# Three Helices on a Methyltransferase: A Study in Molecular Recognition

Target, a protein-L-isoaspartate(D-aspartate) O-methyltransferase from a bioreactor metagenome: MAELLLGAPLVKTEGLGRVLEIGTGCGYQAAVLGRIAKEVYTIERLRALHEKARDNLRPLRLTNVHLILGDGMQGYPKGAPYAAVISAAGGEKLPEQWCDQLAVGGRLVAPMAGPDGKQVLLVVDKTAVGLKQTILEAVNFVPLKSGVA

Starting binder, a 70-residue minibinder: EEEELEAIAALFAGFSVEELESHVRLFYIALDYILEKYGSSSKKEKEILEEYYELMMKLVKKQKEEEEEQ

Computed backbone of the complex, before any changes:
């Protein structure tokens, strides 16, 4: 079962510490994160998607992946601090709570609305003296073109 | 491998090929930037990410070919 979904036996590493994912979706990416991080907390606002992800992941028996139904804008303080925060979706502003919950030395990556209305990828590094933001232009994640009926 | 692709496709039911490709590329880029911070100490994690990306991009390619046949 797990081999069918992940392509290889489940092997955990000691690479990343705690990871917060905003937007669980179907859960497959949370399962991938579970092979990479010590602990994964993934939060989904939509009950239907949360339940789908729980059903999808149940056969994999990933004891280090924690699925949470809730408002991702608040992050998940109980698991903080996170070595990494990754979001599947972004808005016009980066929630303060995501940065607050990021560990010193941690990195956050999220898509954000750019000044031209195009999506950009925002990278935030938390240092002992503050946050360093880097904006990457939209390279491969502008999927919302209309025109298909 | 084909059974793996079908299982994964079922998880993403409802995504257009364009949505799936964008979702996959976004996750890859984001996680790659996160792992970059760890340099050589993230080699195993990078390999896992590459396995994910290769498998998912095969799925994207397969679905594009199916759309072209229509």
């Amino acid at each position: 079962m797990a081999e069918l979904l992940l392509g290889a036996p489940l092997v955990k590493t000691e690479g990343l510490g705690r990871v917060l994912e905003i937007g669980t979706g179907c859960g497959y990416q949370a399962a991938v994160l579970g092979r990479i991080a010590k602990e994964v907390y993934t939060i989904e606002r939509l009950r239907a998607l949360h339940e789908k992800a729980r059903d999808n992941l149940r056969p994999l028996r990933l004891t280090n992946v924690h699925l949470i139904l809730g408002d991702g804008m608040q992050g998940y303080p109980k698991g903080a601090p996170y070595a990494a925060v990754i979001s599947a979706a972004g808005g016009e502003k980066l929630p303060e709570q995501w940065c607050d919950q990021l560990a010193v030395g941690g990195r956050l990556v999220a898509p954000m609305a750019g000044p031209d209305g195009k999506q950009v990828l925002l990278v935030v590094d938390k240092t002992a003296v503050g946050l360093k933001q880097t904006i990457l232009e939209a390279v491969n994640f502008v999927p919302l073109k209309s025109g298909v009926a | 491998e084909e059974e793996e692709l079908e299982a994964i496709a079922a998880l993403f039911a409802g995504f257009s090929v364009e949505e799936l490709e964008s979702h996959v590329r976004l996750f890859y880029i984001a996680l790659d930037y996160i792992l970059e911070k760890y340099g050589s100490s993230s080699k195993k994690e990078k390999e896992i990410l590459e396995e994910y990306y290769e498998l998912m991009m095969k799925l994207v390619k397969k679905q594009k070919e199916e759309e072209e046949e229509q």

Enzymes of this family help repair damaged aspartate and asparagine sites in proteins. Every structure and every outcome described here is a model's prediction; none has been measured.

## The site

The target offers a mostly greasy surface with polar edges. A helix presents Tyr28, Gln29, Val32, Leu33 and Ile36, and neighboring strands add Ile86, Val109 and Leu121. Around them lie the loop from Thr13 to Leu16, the charged pair Arg107 and Asp125, and a loop carrying Phe141 and Pro143.

The binder is three helices. In the starting design, helix 1 sets Ile8, Leu11 and Phe12 near the target's Tyr28. Helix 2 runs Leu26, Phe27, Ile29, Ala30 and Ile34 over the strands, and helix 3 brings Glu45, Ile48 and Tyr52 to the target's helix. In each round, swaps are made on the best design so far and kept only if the result ranks higher.

## The ends of the helices and the Lys52 contact

Round one is E4Y+S22W+M56F, and it ranks lower than the starting design, which stays in place. At the start of helix 1, Glu4 rests on the target's Leu4, while Tyr4 moves to Leu60. At the start of helix 2, Ser22 touches the target's Pro143, and Trp22 spreads over Gln119 and Val142 as well. Phe56, in helix 3, stays on Tyr28 as Met56 did. The whole binder shifts, and its Glu36 loses a salt bridge to the target's Arg107. Bulky rings at the rim may disturb the better-placed center.

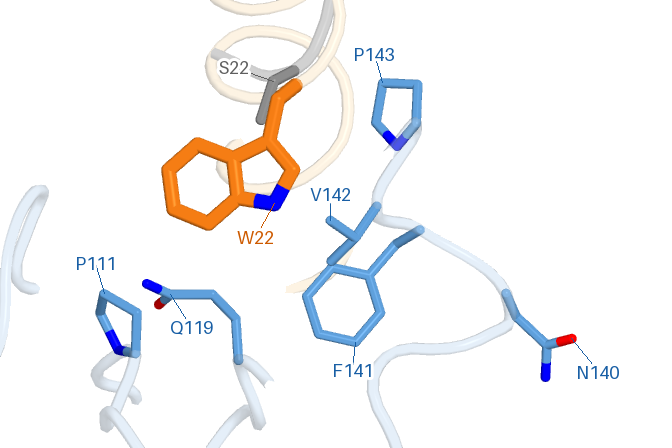
S22W, with the old side chain in gray, the new one in orange and the target's Gln119, Val142 and Pro143 in blue. Dashes in these pictures mark polar contacts in a single prediction; only those that persist from model to model count as bonds in the text.

Round two is L11P+E18D+L31K. It is far less likely to bind, by the model, and is dropped; the model finds no bound arrangement it can trust. In the best design so far, Leu11 lies in helix 1 against the target's Cys26, Tyr28 and Asn56, and its backbone hydrogen-bonds to Lys52. Leu31, in helix 2, covers the target's Leu33, and Glu18 only grazes Lys145. Proline tends to break helices, so L11P is a likely culprit, though L31K also puts a charge where a greasy side chain sat.

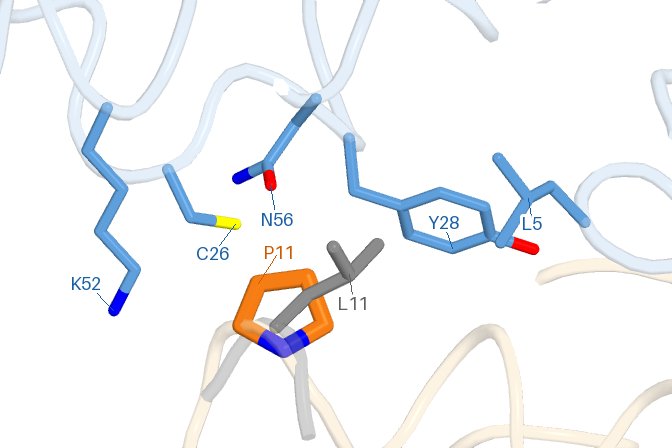
L11P, laid onto the earlier design's pose, near the target's Cys26, Tyr28, Lys52 and Asn56.

## The Gln29 contact and the Thr13 loop

Round three, H23Y+R25Q+E45S+Y52L, ranks far lower and is not kept. Tyr23 still hydrogen-bonds to the target's Gln29, as His23 does, and residue 25 has no steady contact either way. The larger changes are in helix 3. Glu45 hydrogen-bonds to the target's Thr13 and Gly15; Ser45 keeps only Ile36. Tyr52 touches Tyr28, Gln29 and Val32 and hydrogen-bonds to Gln29, whereas Leu52 turns to Leu4, Leu5 and Val32. Leucine's side chain cannot hydrogen-bond, which may be part of the cost.

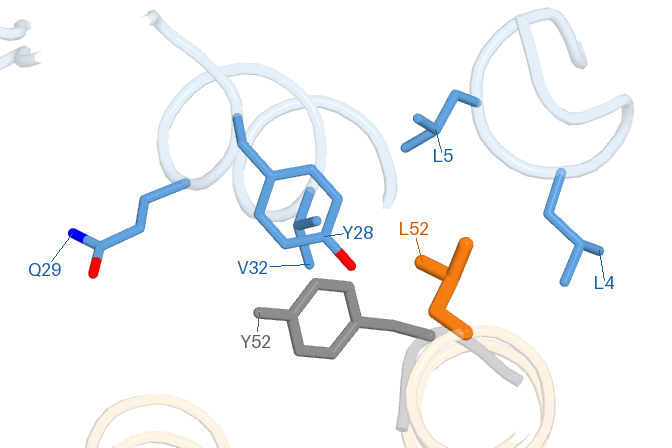
Y52L, beside the target's Leu4, Leu5, Tyr28, Gln29 and Val32.

Round four pairs A30R+E45R and is predicted to bind worse, so the starting design still leads. Arg30, mid-helix 2, keeps Ala30's contacts with the target's Ile86 and Val109, reaches Leu121 and hydrogen-bonds to the backbone of Ser87. Arg45 hydrogen-bonds to the backbones of Glu14 and Ile36. The new contacts do not translate into a better rank; one possible cost is placing a charge among the greasy side chains around residue 30.

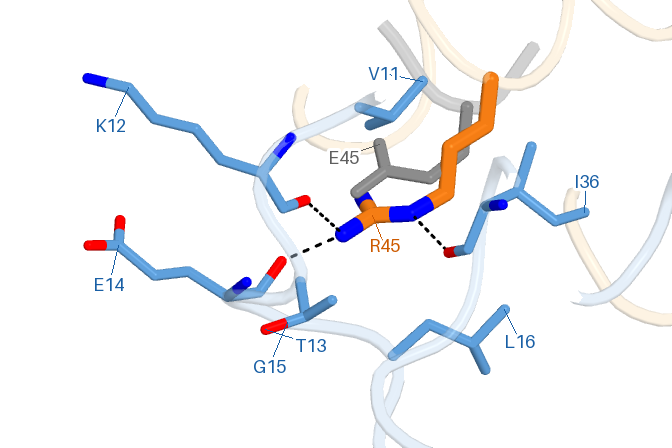
E45R, beside the target's Thr13, Glu14, Gly15, Leu16 and Ile36.

In round five the swaps are L11M+F12Y+E45Q. This design ranks higher, and all three swaps carry forward. Met11 keeps the target's Tyr28 and Asn56 and the backbone hydrogen bond to Lys52, but leaves Cys26. Tyr12 holds Phe12's place against Cys26 and Tyr28. Gln45 gives up Thr13 and Gly15, hydrogen-bonds to the backbone of Glu14 and stays on Ile36. A side chain that is neutral yet still polar may suit this loop, but no round separates the three swaps.

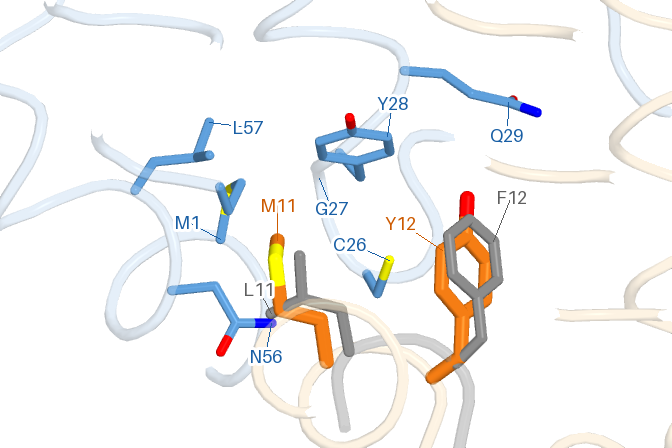
L11M and F12Y, beside the target's Cys26, Tyr28 and Asn56.

## The greasy center under helix 2

Round six, L26N+F27M, brings a large predicted loss and is set aside. Leu26 sits against the target's Ala88 and Pro111; Asn26 touches Phe141 instead. Phe27 fills the space between Gln29, Val32, Leu33 and Ile86, while Met27 lets go of Leu33 and Ile86. The pose shifts, and the binder's Ile29 and Leu35 leave the target's Leu121 and Leu16. Polar asparagine is probably a poor match for this greasy patch, although F27M may matter as much.

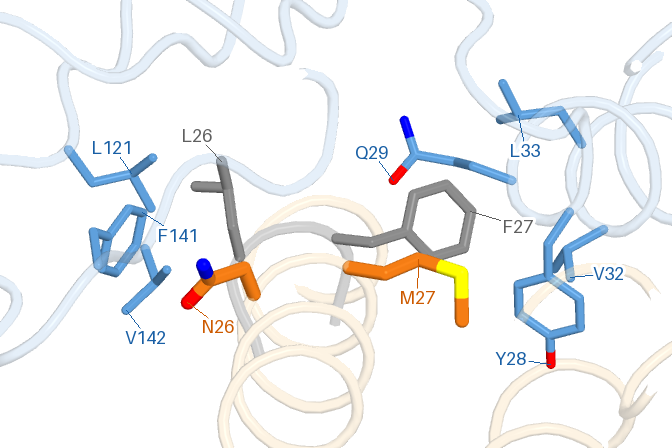
L26N and F27M, beside the target's Tyr28, Gln29, Val32, Leu33 and Phe141.

Round seven is E21Q+R25E+L35Y+K37R. It ranks far lower, leaving the round-five design in the lead. Residue 21 meets nothing on the target before or after. Arg25 rests on the target's Val142, a contact Glu25 loses. Tyr35 keeps Leu16 and adds Ile36. Arg37 retains Lys37's salt bridge to Asp125 and gains a hydrogen bond to the backbone of Gly105, yet still sits near the like-charged Arg107. Meanwhile the binder's Phe27 and Ala30 come off Ile86, perhaps because the larger Tyr35 crowds helix 2.

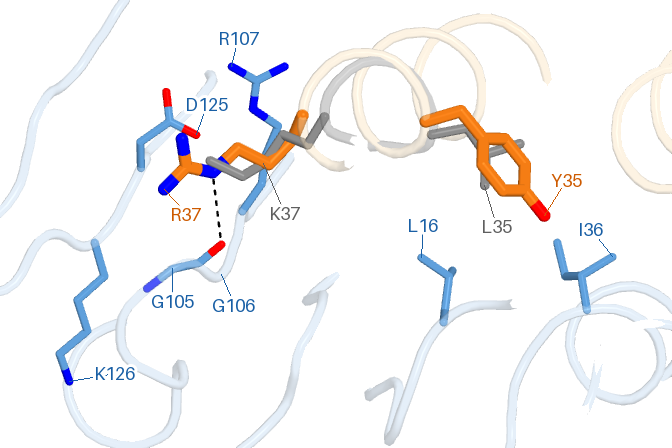
L35Y and K37R, beside the target's Leu16, Ile36, Gly105, Arg107 and Asp125.

Round eight, R25Y+L26V+Q45I, is predicted to bind more weakly and is dropped. Tyr25 moves onto the target's Val139 and Phe141. Val26 keeps Pro111, loses Ala88 and meets Phe141. Ile45 stays on Ile36 but loses the hydrogen bond to Glu14's backbone, which a purely greasy side chain cannot replace. That loss may contribute, though the three swaps are not separated.

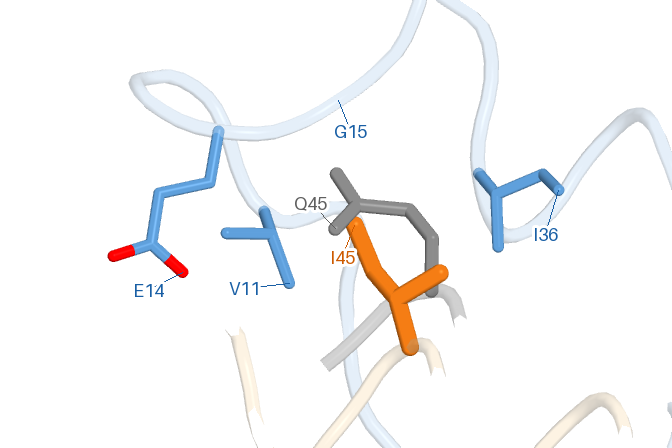
Q45I, beside the target's Glu14, Gly15 and Ile36.

## The Leu121 and Phe141 patch

Round nine is E3P+I29Q. It ranks higher and becomes the best design so far, with both swaps carried forward. Residue 3, near the start of helix 1, has no steady contact with the target in either form. Ile29 covers the target's Leu121, while Gln29 merely skims Leu121 and Phe141. Elsewhere, the binder's Lys44 settles on Leu10 and forms a salt bridge with Glu14. The contacts at the swapped positions do not explain the gain.

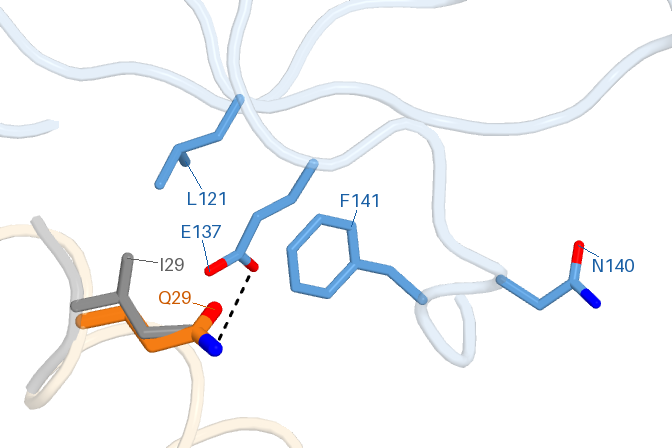
I29Q, beside the target's Leu121 and Phe141.

Round ten, A13H+F27L+A30V, is far less likely to bind, by the model, and is not kept. In the loop after helix 1, His13 preserves the backbone hydrogen bond to the target's Lys52. Val30 stays on Ile86 and Val109. Leu27, however, keeps only Gln29, losing Val32, Leu33 and Ile86, and the binder's Tyr52 drops its hydrogen bond to Gln29. Leucine is smaller than phenylalanine and may leave the space underfilled.

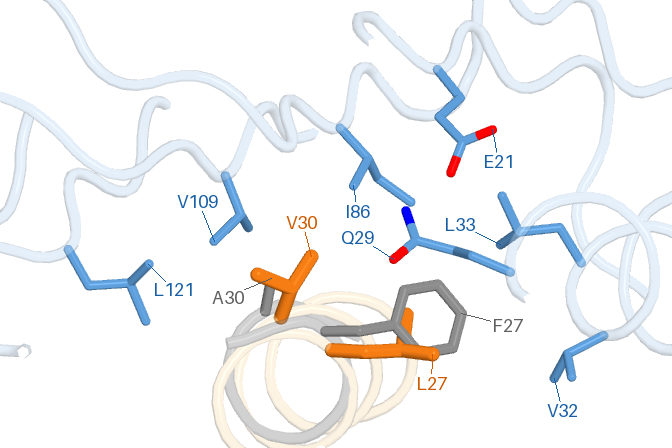
F27L and A30V, beside the target's Gln29, Val32, Leu33, Ile86 and Val109.

Round eleven is A13R+H23A+Q29I+A30S. It ranks higher, and all four swaps carry forward, returning residue 29 to isoleucine. Arg13 keeps the backbone hydrogen bond to the target's Lys52. Ala23 gives up His23's contact with Leu144. Ser30 stays against Ile86 and Val109, and Ile29 covers both Leu121 and Phe141. Matching a greasy side chain to that greasy pair is a plausible contributor, but the other swaps could share in the gain.

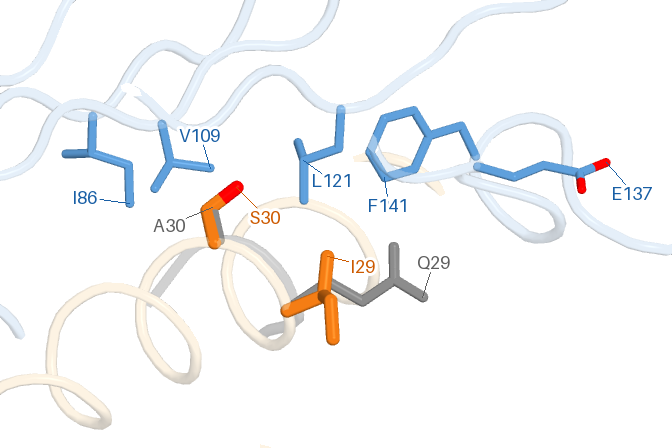
Q29I and A30S, beside the target's Ile86, Val109, Leu121 and Phe141.

## The Arg107 edge

Round twelve, E18A+Y33A+K37N, ranks about level with the best design so far, and its swaps are not carried forward. Residue 18 only grazes the target in either form. Ala33 keeps the backbone hydrogen bond to the target's Arg107 but loses Tyr33's cover over Leu121 and Leu136. Asn37 still hydrogen-bonds to the backbone of Gly105 and touches Arg107. The binder's Glu36 loses its salt bridge to Arg107, while Ser22 gains a hydrogen bond to Val142's backbone. The contacts alone do not show why these changes balance.

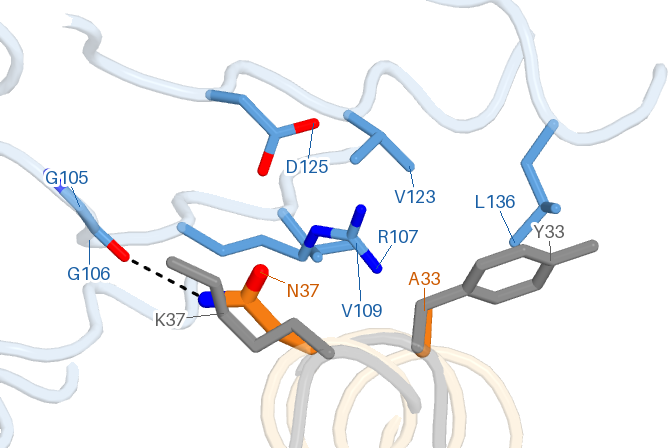
Y33A and K37N, beside the target's Gly105, Arg107 and Leu136.

Round thirteen is I29Q+Y33A, a large predicted loss, and it is dropped. Gln29 again only skims the target's Leu121 and Phe141, and Ala33 again gives up Leu121 and Leu136. Glu36's salt bridge goes too. Y33A costs little in round twelve's company, and Gln29 is part of a higher-ranking design in round nine. Here both neighbors loosen from Leu121 at once, which may be what hurts.

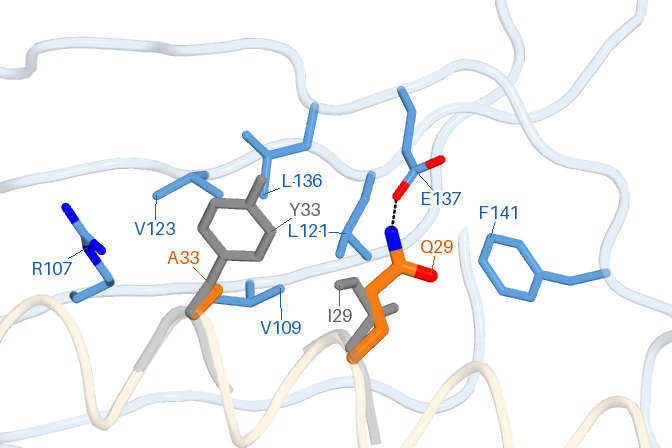
I29Q and Y33A, beside the target's Arg107, Leu121, Leu136 and Phe141.

## The Tyr28 face and the target's first residues

Round fourteen, E4M+I8M+E51T+L55H, ranks lower and is set aside. Met4 leaves the target's Met1 for Arg35 and Leu60. Met8 keeps Tyr28 and adds Ala31, Val32 and Leu60. Thr51 and His55 lose the faint contacts that Glu51 and Leu55 make with Arg35 and Tyr28. Met11 and Arg13 also lose their backbone hydrogen bonds to the target, a cost the added greasy contact may not repay.

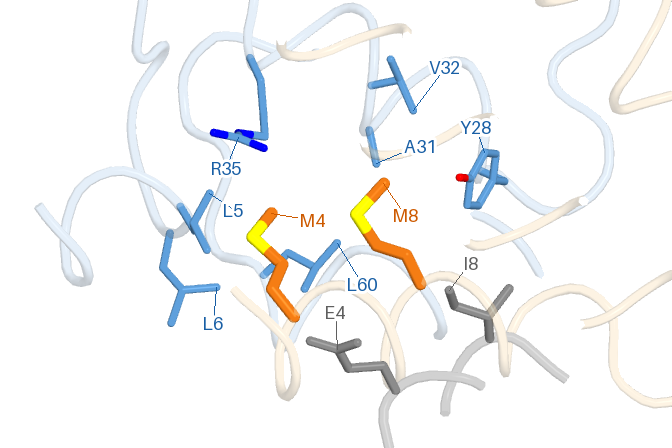
E4M and I8M, beside the target's Tyr28, Ala31, Val32, Arg35 and Leu60.

Round fifteen pairs E4Q+Y38N and is predicted to bind worse; neither swap is kept. Gln4 exchanges the target's Met1 for Leu5, with a hydrogen bond to Leu5's backbone. Tyr38, late in helix 2, lies on Gly15 and Leu16 and hydrogen-bonds to Gly15's backbone; Asn38 only brushes past this loop. The smaller side chain, lacking a ring, probably covers it less well.

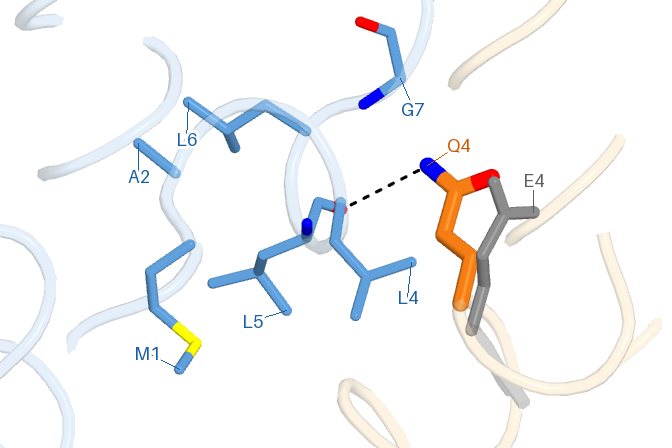
E4Q, beside the target's Met1, Leu4 and Leu5.

Round sixteen is A7M+Y33A+Y52K. It ranks lower, and nothing carries forward. Met7 finds the target's Met1, Leu4 and Leu5, where Ala7 touches nothing. Ala33 repeats its earlier losses. Lys52 hydrogen-bonds to Leu5's backbone and stays near Val32, but forfeits Tyr28 and the hydrogen bond to Gln29. Exchanging an aromatic ring for a flexible charged chain may weaken this spot.

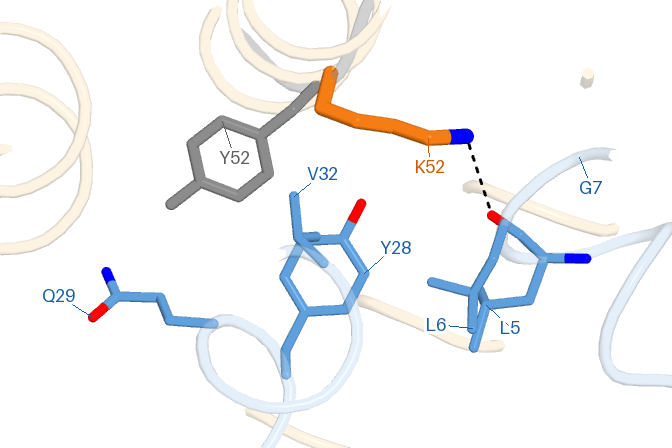
Y52K, beside the target's Leu5, Leu6, Tyr28, Gln29 and Val32.

## The assembled interface

The design from round eleven is the overall best and ranks far higher than the start. It carries E3P, L11M, F12Y, A13R, H23A, A30S and E45Q, with Ile29 as in the starting design.

Final binder: EEPELEAIAAMYRGFSVEELESAVRLFYISLDYILEKYGSSSKKQKEILEEYYELMMKLVKKQKEEEEEQ

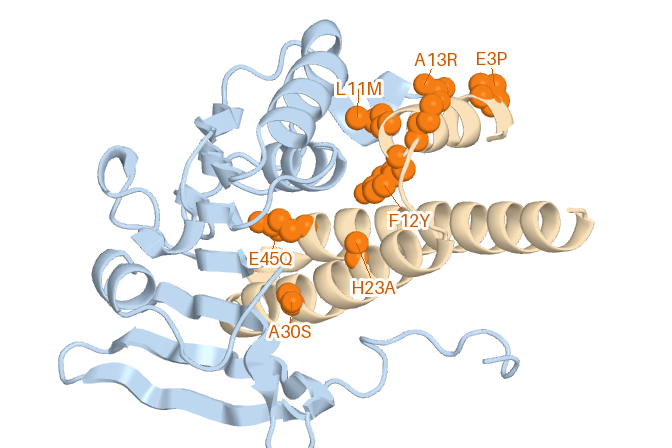
The whole complex, with the target in pale blue, the binder in pale orange and the side chains that differ from the start as orange spheres.

## What this target wants from a binder

The predictions favor a greasy, well-filled center on helix 2. Phe27 belongs over the target's Gln29, Val32, Leu33 and Ile86, and Leu26 by Ala88 and Pro111; every group of swaps that alters either one ranks lower. Residue 30 is best kept small: serine appears in a gain, arginine and valine in losses. Isoleucine at 29 is favored over Leu121 and Phe141, with some doubt, since glutamine also appears in one gain.

Around that center, the predictions favor side chains that combine a ring with a hydrogen bond: Tyr52 at the target's Gln29 and Tyr38 at Gly15. Tyr33 looks useful but is not strictly required. At 45, glutamine is the favored choice, ahead of glutamate, serine, arginine and isoleucine, though always in mixed company. On helix 1, methionine at 11 is compatible with the backbone hydrogen bond to Lys52, and Glu4 outlasts tyrosine, methionine and glutamine.

What to avoid, on these predictions, is proline within helix 1 at residue 11, polar or undersized side chains in the center, and bulk at the rim that might shift the pose. More contacts do not guarantee a higher rank. Because most swaps arrive together, these remain preferences to test one at a time.